# A nanobody against a muconolactone isomerase domain

The target, a muconolactone isomerase domain-containing protein from Actinomycetota, posed a problem of mixed chemistry. A helical stretch offered methionine, leucine, valine and proline side chains, while the adjoining strands and loops set tryptophans beside histidines and an arginine. A binder had to cover the nonpolar surface while accommodating its polar neighbours. All structures and effects described here came from computation, not from experiment.

Target sequence: MKFLVVWKMEISRLSAEMMKTVLRMPDYARPLEESGKVIGRYHIVGYHGGAWIFDVGSNDELEMLLAQAPVYNFSHFDVYPLADMSSLPVMPPPDADAAAEG

Starting nanobody: QVQLQESGGGLVQAGGSLRLSCVASGRSISTLIMVWFRQAPGKERKFVAAIIERRTVYAESVKGRFTISRDNAKNTVHLQMNSLKPEDTAVYYCHSLDLRSLLQYWGKGTQVTVSS

Predicted complex (target, then binder):
Amino acid sequence: MKFLVVWKMEISRLSAEMMKTVLRMPDYARPLEESGKVIGRYHIVGYHGGAWIFDVGSNDELEMLLAQAPVYNFSHFDVYPLADMSSLPVMPPPDADAAAEG
Amino acid sequence: QVQLQESGGGLVQAGGSLRLSCVASGRSISTLIMVWFRQAPGKERKFVAAIIERRTVYAESVKGRFTISRDNAKNTVHLQMNSLKPEDTAVYYCHSLDLRSLLQYWGKGTQVTVSS
């Protein structure tokens, strides 16, 4: 099951304790990528956060992984369950002369 | 590949000041979390200060005495250390974390020794 997770740190509340959790994020993320539980990571332009694609077995597994994130208590998380889209048909393009009639 | 090089350490009497510099190469530090750590002999590395954008945070033991700052044009982070105490004696390490890649880089460290 795939999920888009958008997370953003609340850096207006930055503290020594928050910084220690941020510094642990690489150790949290590395095994998730290596195991295939995180299959994409994107930085959100303009924020201290990311858009991560999780591929996990259940909602409960996702909840547990998010709760284990070092920055969990200092971040807001938006979760979007994803479904596959159908493959597009391979179709000839429309006649270009018909498109020019307007 | 980020490379970090610290400088400005040395021997100073208690109550004195030092200014550490960390010059980065390989990429701009403007989007990185830049951190100073220190390690006293036989002890673990301890957090000292960090800067992310314009926000700064300090360990309680150095608040009011140390100031972290960033010069993006020179790709350099500074640690101004005032009112130094013997317990500030340590190797000071520059560290960077890129939230985009989660890559971390460490400098080689610079020794600070505060004599009584």
């Amino acid at each position: 099951m795939k999920f888009l997770v958008v997370w953003k740190m609340e850096i207006s509340r930055l503290s020594a304790e928050m910084m220690k959790t941020v510094l642990r994020m690489p150790d949290y993320a590395r095994p998730l990528e290596e195991s295939g539980k995180v299959i994409g990571r994107y930085h959100i332009v303009g924020y201290h956060g990311g858009a991560w694609i999780f591929d996990v077995g259940s909602n409960d597994e996702l909840e547990m992984l998010l709760a284990q994130a070092p920055v969990y208590n200092f971040s807001h998380f938006d979760v979007y369950p994803l479904a596959d889209m159908s493959s597009l048909p391979v179709m000839p393009p429309p006649d270009a002369d018909a498109a020019a009639e307007g | 590949q980020v490379q970090l090089q610290e400088s400005g350490g040395g021997l100073v009497q208690a109550g004195g000041s030092l200014r550490l510099s960390c010059v980065a190469s390989g990429r701009s530090i403007s989007t990185l979390i830049m951190v100073w750590f220190r390690q006293a002999p036989g002890k673990e590395r301890k957090f000292v200060a960090a800067i992310i954008e314009r926000r700064t945070v300090y360990a309680e033991s150095v608040k009011g005495r140390f100031t972290i700052s960033r010069d993006n044009a020179k790709n350099t982070v500074h640690l101004q250390m005032n009112s130094l105490k013997p317990e500030d004696t340590a190797v000071y390490y520059c560290h960077s974390l890129d939230l985009r890649s989660l890559l971390q880089y460490w400098g080689k460290g610079t020794q600070v020794t505060v004599s009584s």

Residues are numbered sequentially along each chain, not by an antibody scheme. Every substitution was in the nanobody, and each mutant was compared with its parent, the best design up to that point.

## CDR3 and CDR1 along the helical stretch

Q104W replaced a CDR3 glutamine that lay against target Pro26. The mutant was predicted to outbind the parent and took its place. Trp104 covered both Pro26 and Asp27 of the target, probably because a broad indole offers more surface to a proline ring. Elsewhere, binder Phe47 reached target Lys20, and binder Leu99 left target His48.

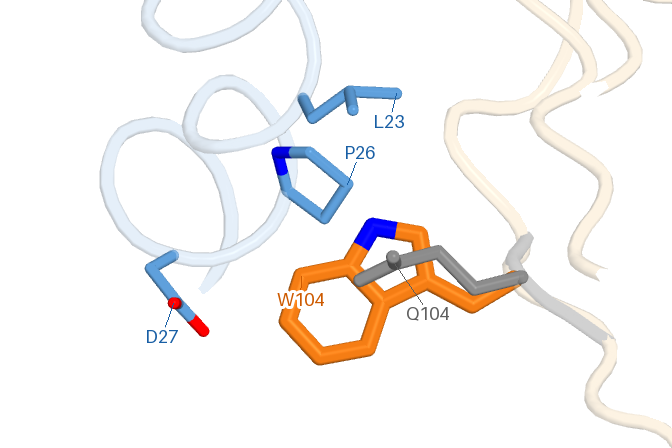
Q104W beside target Leu23, Pro26 and Asp27, with the old side chain gray, the new one orange and target residues blue. The close-ups each come from a single predicted structure, whose polar contacts are dashed; the text counts only contacts that most of the models share.

I33V shortened a CDR1 residue resting on target Met19. In its presence, modelled binding appeared diminished. Valine still met Met19, but binder Arg55 lost its hydrogen bond to the backbone of target Ile11. The missing carbon may have let the interface settle differently.

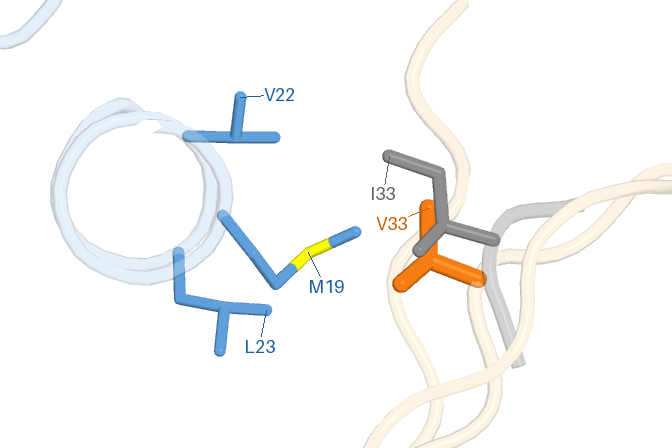
I33V near target Met19, Val22 and Leu23.

## CDR2 and the CDR3 edge

E53I and W104L together removed a CDR2 glutamate hydrogen-bonded to target His48 and the indole over target Pro26 and Asp27. The predicted change in binding was a large decrease. No reliable complex emerged, and the cost could not be divided between the substitutions.

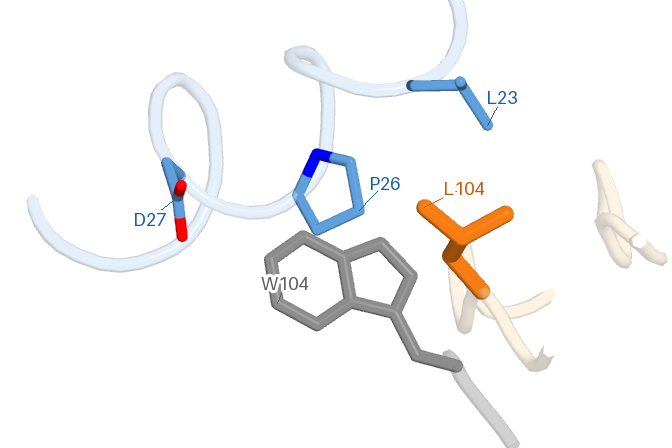
W104L near target Leu23, Pro26 and Asp27.

I52Y, at a CDR2 isoleucine touching target His48, was paired with W104F, again over target Pro26 and Asp27. What the pair produced in the model was much weaker binding. The nanobody's placement became uncertain, leaving no contacts to interpret.

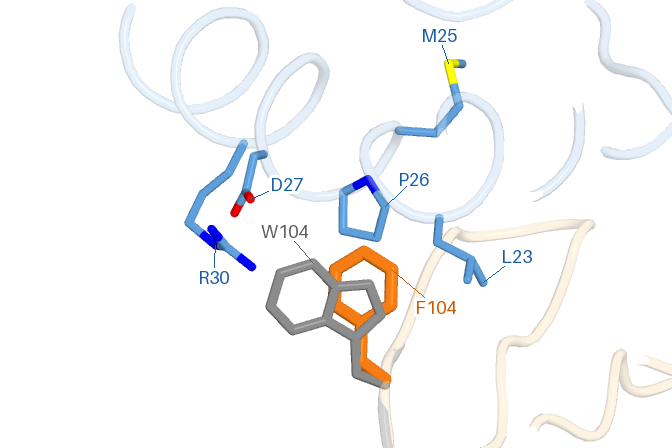
W104F, superimposed on the parent's pose, near target Leu23, Met25, Pro26, Asp27 and Arg30.

I52Y was then made alone, at the same contact with target His48. This variant's predicted affinity sank far below the parent's, again without a dependable pose. Tyrosine was perhaps too bulky for the space. Since it sufficed for a large loss, the double mutant revealed little about Phe104.

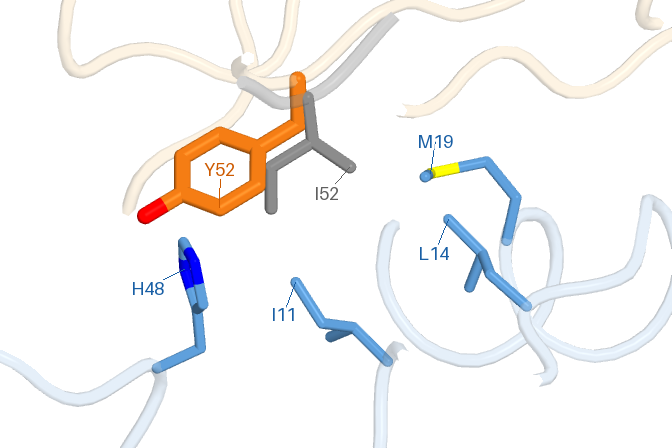
I52Y, superimposed on the parent's pose, among target Ile11, Leu14, Met19 and His48.

## Around target Ala16, Met19 and His48

I33V, on target Met19, was combined with A59F, at a CDR2 alanine that grazed target Ala16. The binder's modelled hold loosened. Val33 kept its contact, but Phe59 found no lasting partner. The Arg55 hydrogen bond vanished again, as did the contact of binder Phe47 with target Lys20. I33V alone had been unfavorable, so the part played by Phe59 was unclear.

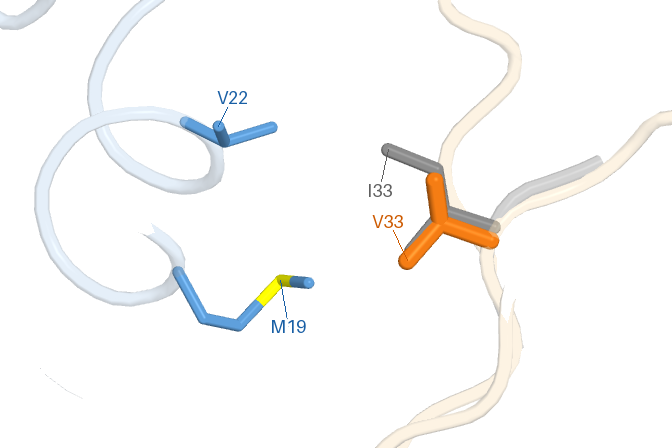
I33V, in the double mutant, near target Met19 and Val22.

L99M changed a CDR3 leucine lying on target Met9. The mutant was predicted to match the parent, which was retained. Methionine met target Trp7 instead, apparently trading one nonpolar contact for a comparable one.

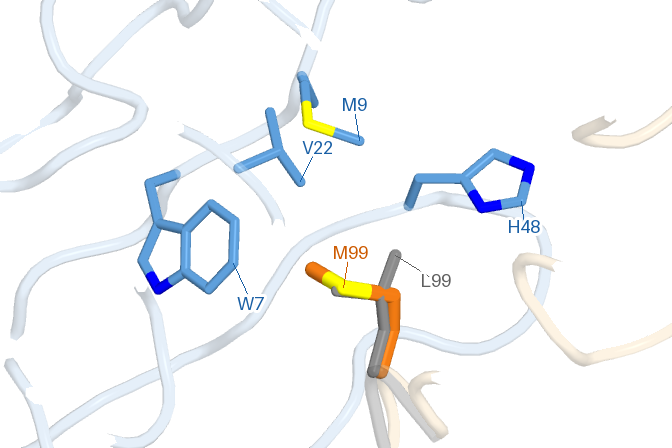
L99M among target Trp7, Met9, Val22 and His48.

A50L and Y58I altered two CDR2 residues, an alanine against target Met19 and a tyrosine that brushed target Ala16. In their presence, computed binding appeared reduced. Leu50 stayed on Met19, while Ile58 made no consistent contact. Binder Phe47 lost target Ala16 and Met19, and binder Val57 lost target Leu14. The larger leucine may have displaced its neighbours, although neither substitution was tested alone.

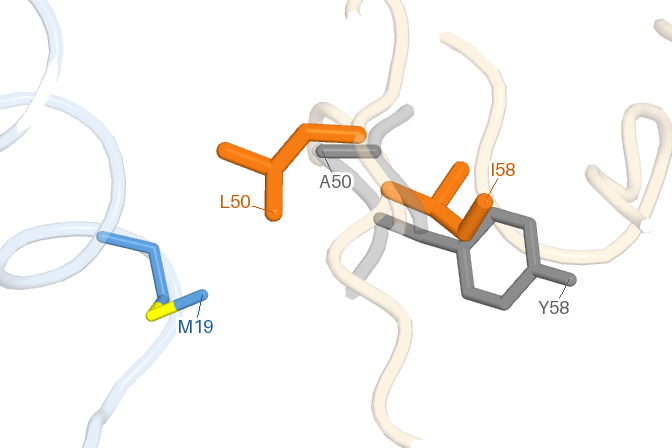
A50L and Y58I, shown with target Met19.

## The nonpolar contacts of CDR3 and CDR2

L102E changed a CDR3 leucine nestled against target Met25, Pro26 and Trp52, while W104I replaced the indole over target Pro26 and Asp27. The computed change in binding was a steep decrease, with no trustworthy pose. Burying a carboxylate among nonpolar groups is generally costly, but losing the indole could also have been responsible.

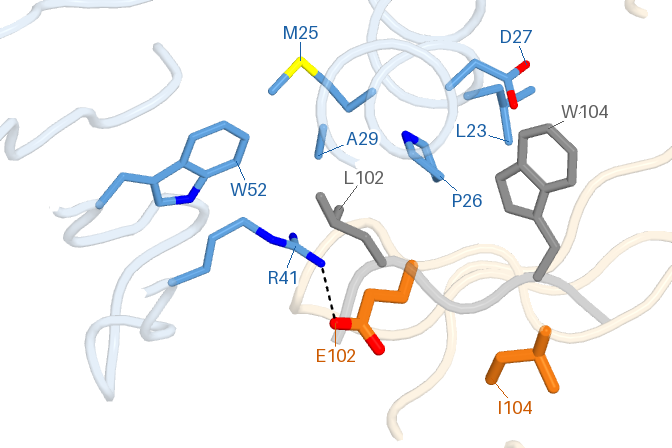
L102E and W104I near target Leu23, Met25, Pro26, Asp27, Ala29, Arg41 and Trp52.

I52L moved the branch point of the side chain touching target His48. What it produced was weaker predicted binding. Leucine reached target Ile11 as well as His48, but binder Phe47 lost target Ala16. As the two isomers are equal in size, shape probably mattered here.

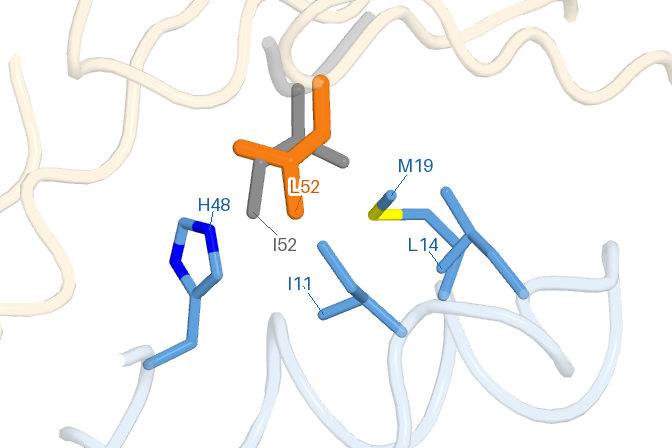
I52L among target Ile11, Leu14, Met19 and His48.

## Facing the target loops

E53D shortened the acidic residue that lay against target His48 and hydrogen-bonded to it. The variant's predicted affinity rose above the parent's, and it became the new parent. Aspartate kept both interactions, so the contacts did not explain the gain. A shorter chain may have given up less freedom on binding.

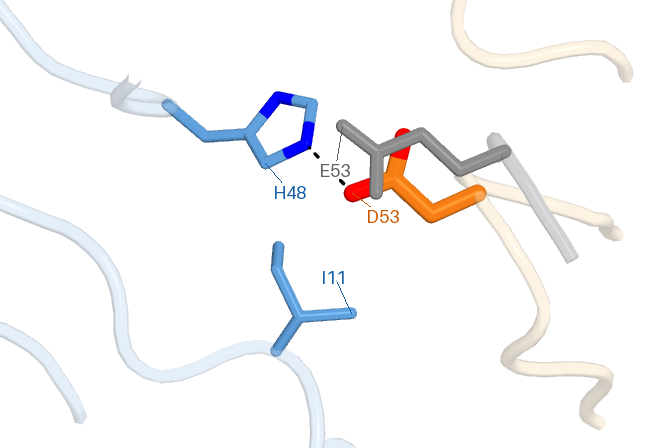
E53D beside target Ile11 and His48.

R55V and S101Q came together. In this parent, CDR2 Arg55 touched target Ile11 and hydrogen-bonded to the backbone of target Leu14, while the backbone of CDR3 Ser101 bonded to target Arg41. The modelled hold tightened, and both substitutions were carried forward. Val55 kept the Ile11 contact, Gln101 only skimmed Arg41, and binder Trp104 gained a hydrogen bond to the backbone of target Leu23. The two lost hydrogen bonds thus seemed dispensable, though neither substitution could be credited alone.

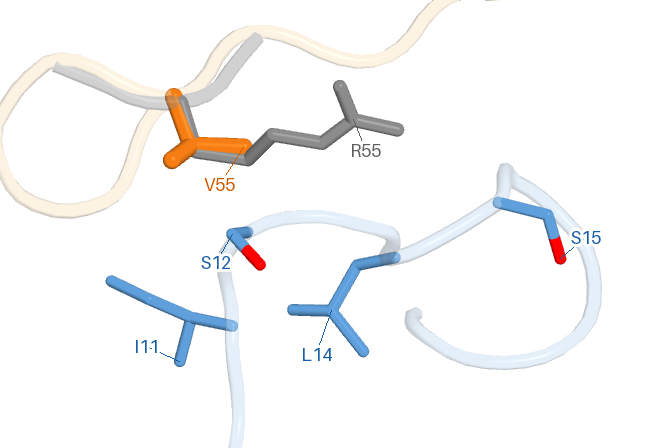
R55V near target Ile11, Ser12, Leu14 and Ser15.

I52V trimmed a residue that now touched both Ile11 and His48 of the target. The mutant was predicted to underperform the parent. Valine kept Ile11 but lost His48, although binder Leu99 gained target Met9. Taken with the tyrosine and leucine mutants, this suggested that the site suited both the length and the branching of isoleucine.

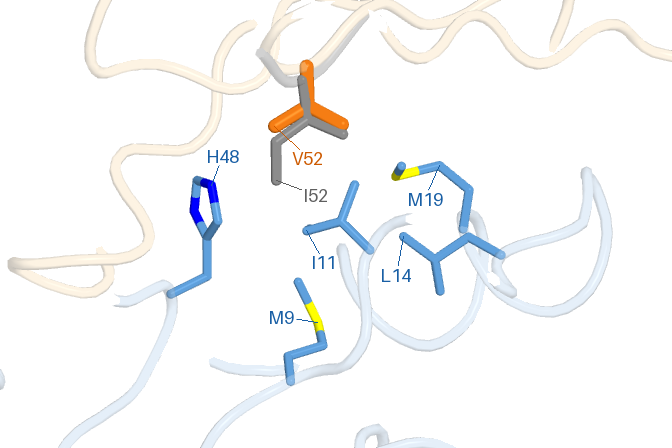
I52V among target Met9, Ile11, Leu14, Met19 and His48.

## Along CDR3

L99R put a charge where leucine had only lightly touched target Met9, Val22 and His48. In its presence, predicted binding appeared greatly diminished. Arginine lay against His48 and hydrogen-bonded to it, while binder Asp53 lost a contact with target Ile11. One hydrogen bond probably could not repay the cost of stripping water from a charge in largely nonpolar surroundings.

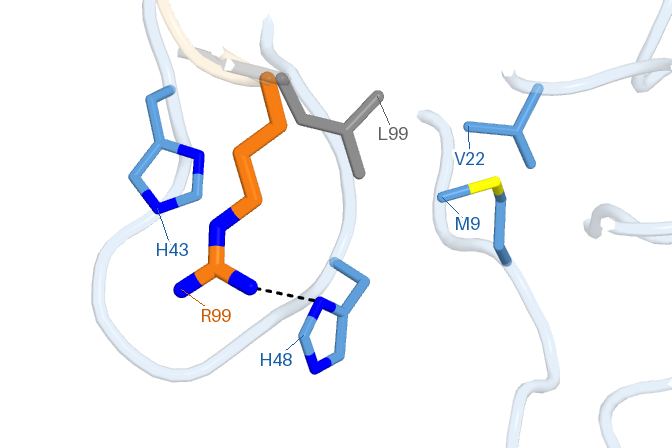
L99R among target Met9, Val22, His43 and His48.

L103K replaced a leucine at the fringe of the interface, scarcely in contact with target Pro26. The predicted change in binding was an increase, and this mutant became the parent. Lysine was equally peripheral, but the backbone of binder Arg100 gained a hydrogen bond to target Arg41, and binder Leu102 reached target Ala29. The benefit was probably indirect, with a solvent-facing charge letting the loop sit better.

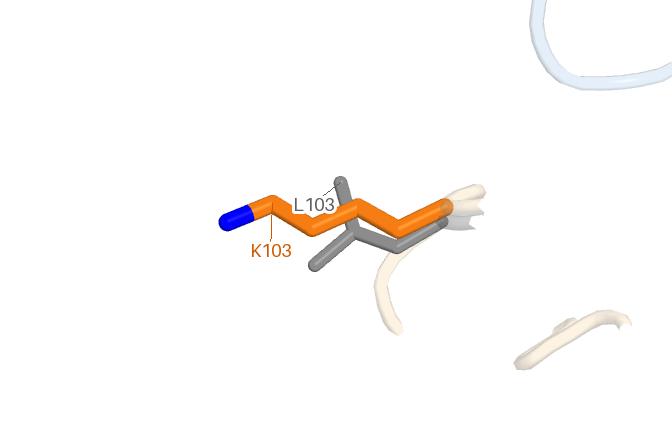
L103K, with no target residue close enough to be drawn.

L97G removed a side chain that spanned target Val22, Leu23 and Pro26. What it produced in the model was far weaker binding. Glycine made no stable contact, and binder Leu99 lost target Trp7. The substitution probably left a cavity and made the loop more flexible.

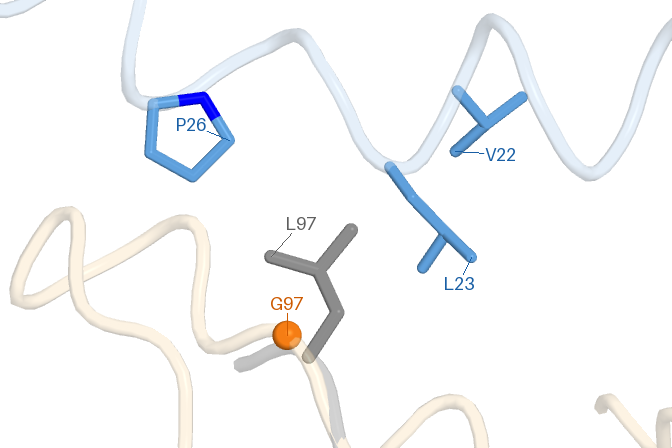
L97G opposite target Val22, Leu23 and Pro26.

L99G removed a leucine that, in this parent, rested on target Trp7 and Met25. The variant's predicted affinity fell far below the parent's, and glycine had no persistent partner. With methionine tolerated and arginine disfavored, the position seemed to need nonpolar bulk more than any particular contact.

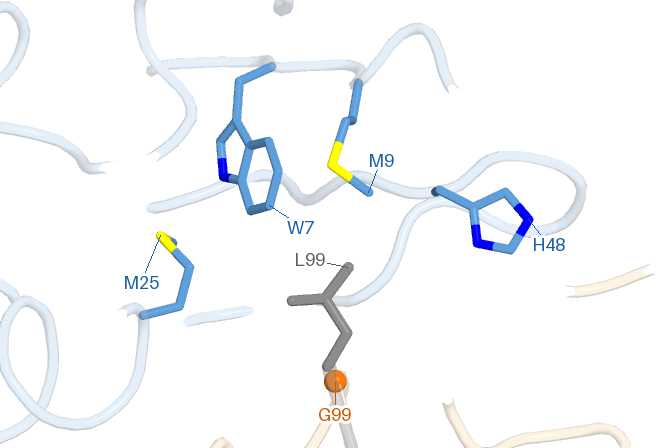
L99G among target Trp7, Met9, Met25 and His48.

## The interface as a whole

The best design carried E53D, R55V, S101Q, L103K and Q104W. It was predicted to bind far better than the starting nanobody, and its interface was modelled with confidence.

Final nanobody: QVQLQESGGGLVQAGGSLRLSCVASGRSISTLIMVWFRQAPGKERKFVAAIIDRVTVYAESVKGRFTISRDNAKNTVHLQMNSLKPEDTAVYYCHSLDLRQLKWYWGKGTQVTVSS

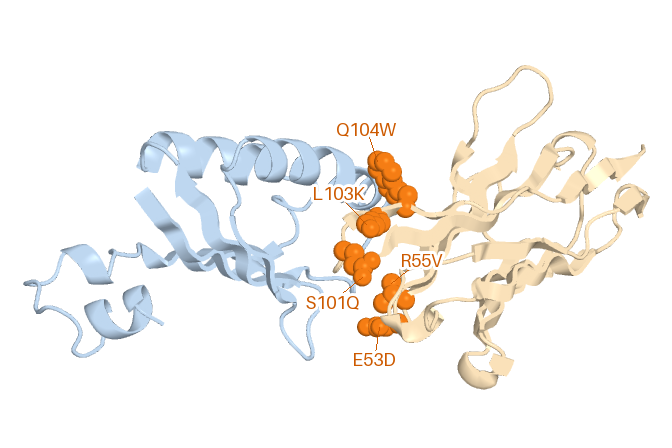
The final complex, with the target pale blue, the binder pale orange and side chains that differ from the start as orange spheres.

The predictions favored a broad nonpolar cover for the target's helical stretch. Binder Ile33, Phe47 and Ala50 gathered on target Met19, while binder Val35, Phe37, His95 and Leu97 met target Leu23. In CDR3, the models favored Leu97 on the helix, leucine or methionine at 99 toward target Trp7, and Trp104 over target Pro26. Binder Leu102 lay against target Met25 and Trp52, though its contribution was never isolated.

Toward target Ile11 and His48, the preferred arrangement was isoleucine at binder position 52 beside a short, hydrogen-bonding aspartate at 53. Val55 and Gln101 were favored as a pair, and lysine suited the peripheral position 103.

The predictions argued against shortening Ile33, putting glycine at 97 or 99, placing arginine at 99, and exchanging Ile52 for tyrosine, leucine or valine. Replacements of Trp104 and the enlargement of Ala50 also fared poorly, but were seen only alongside other substitutions.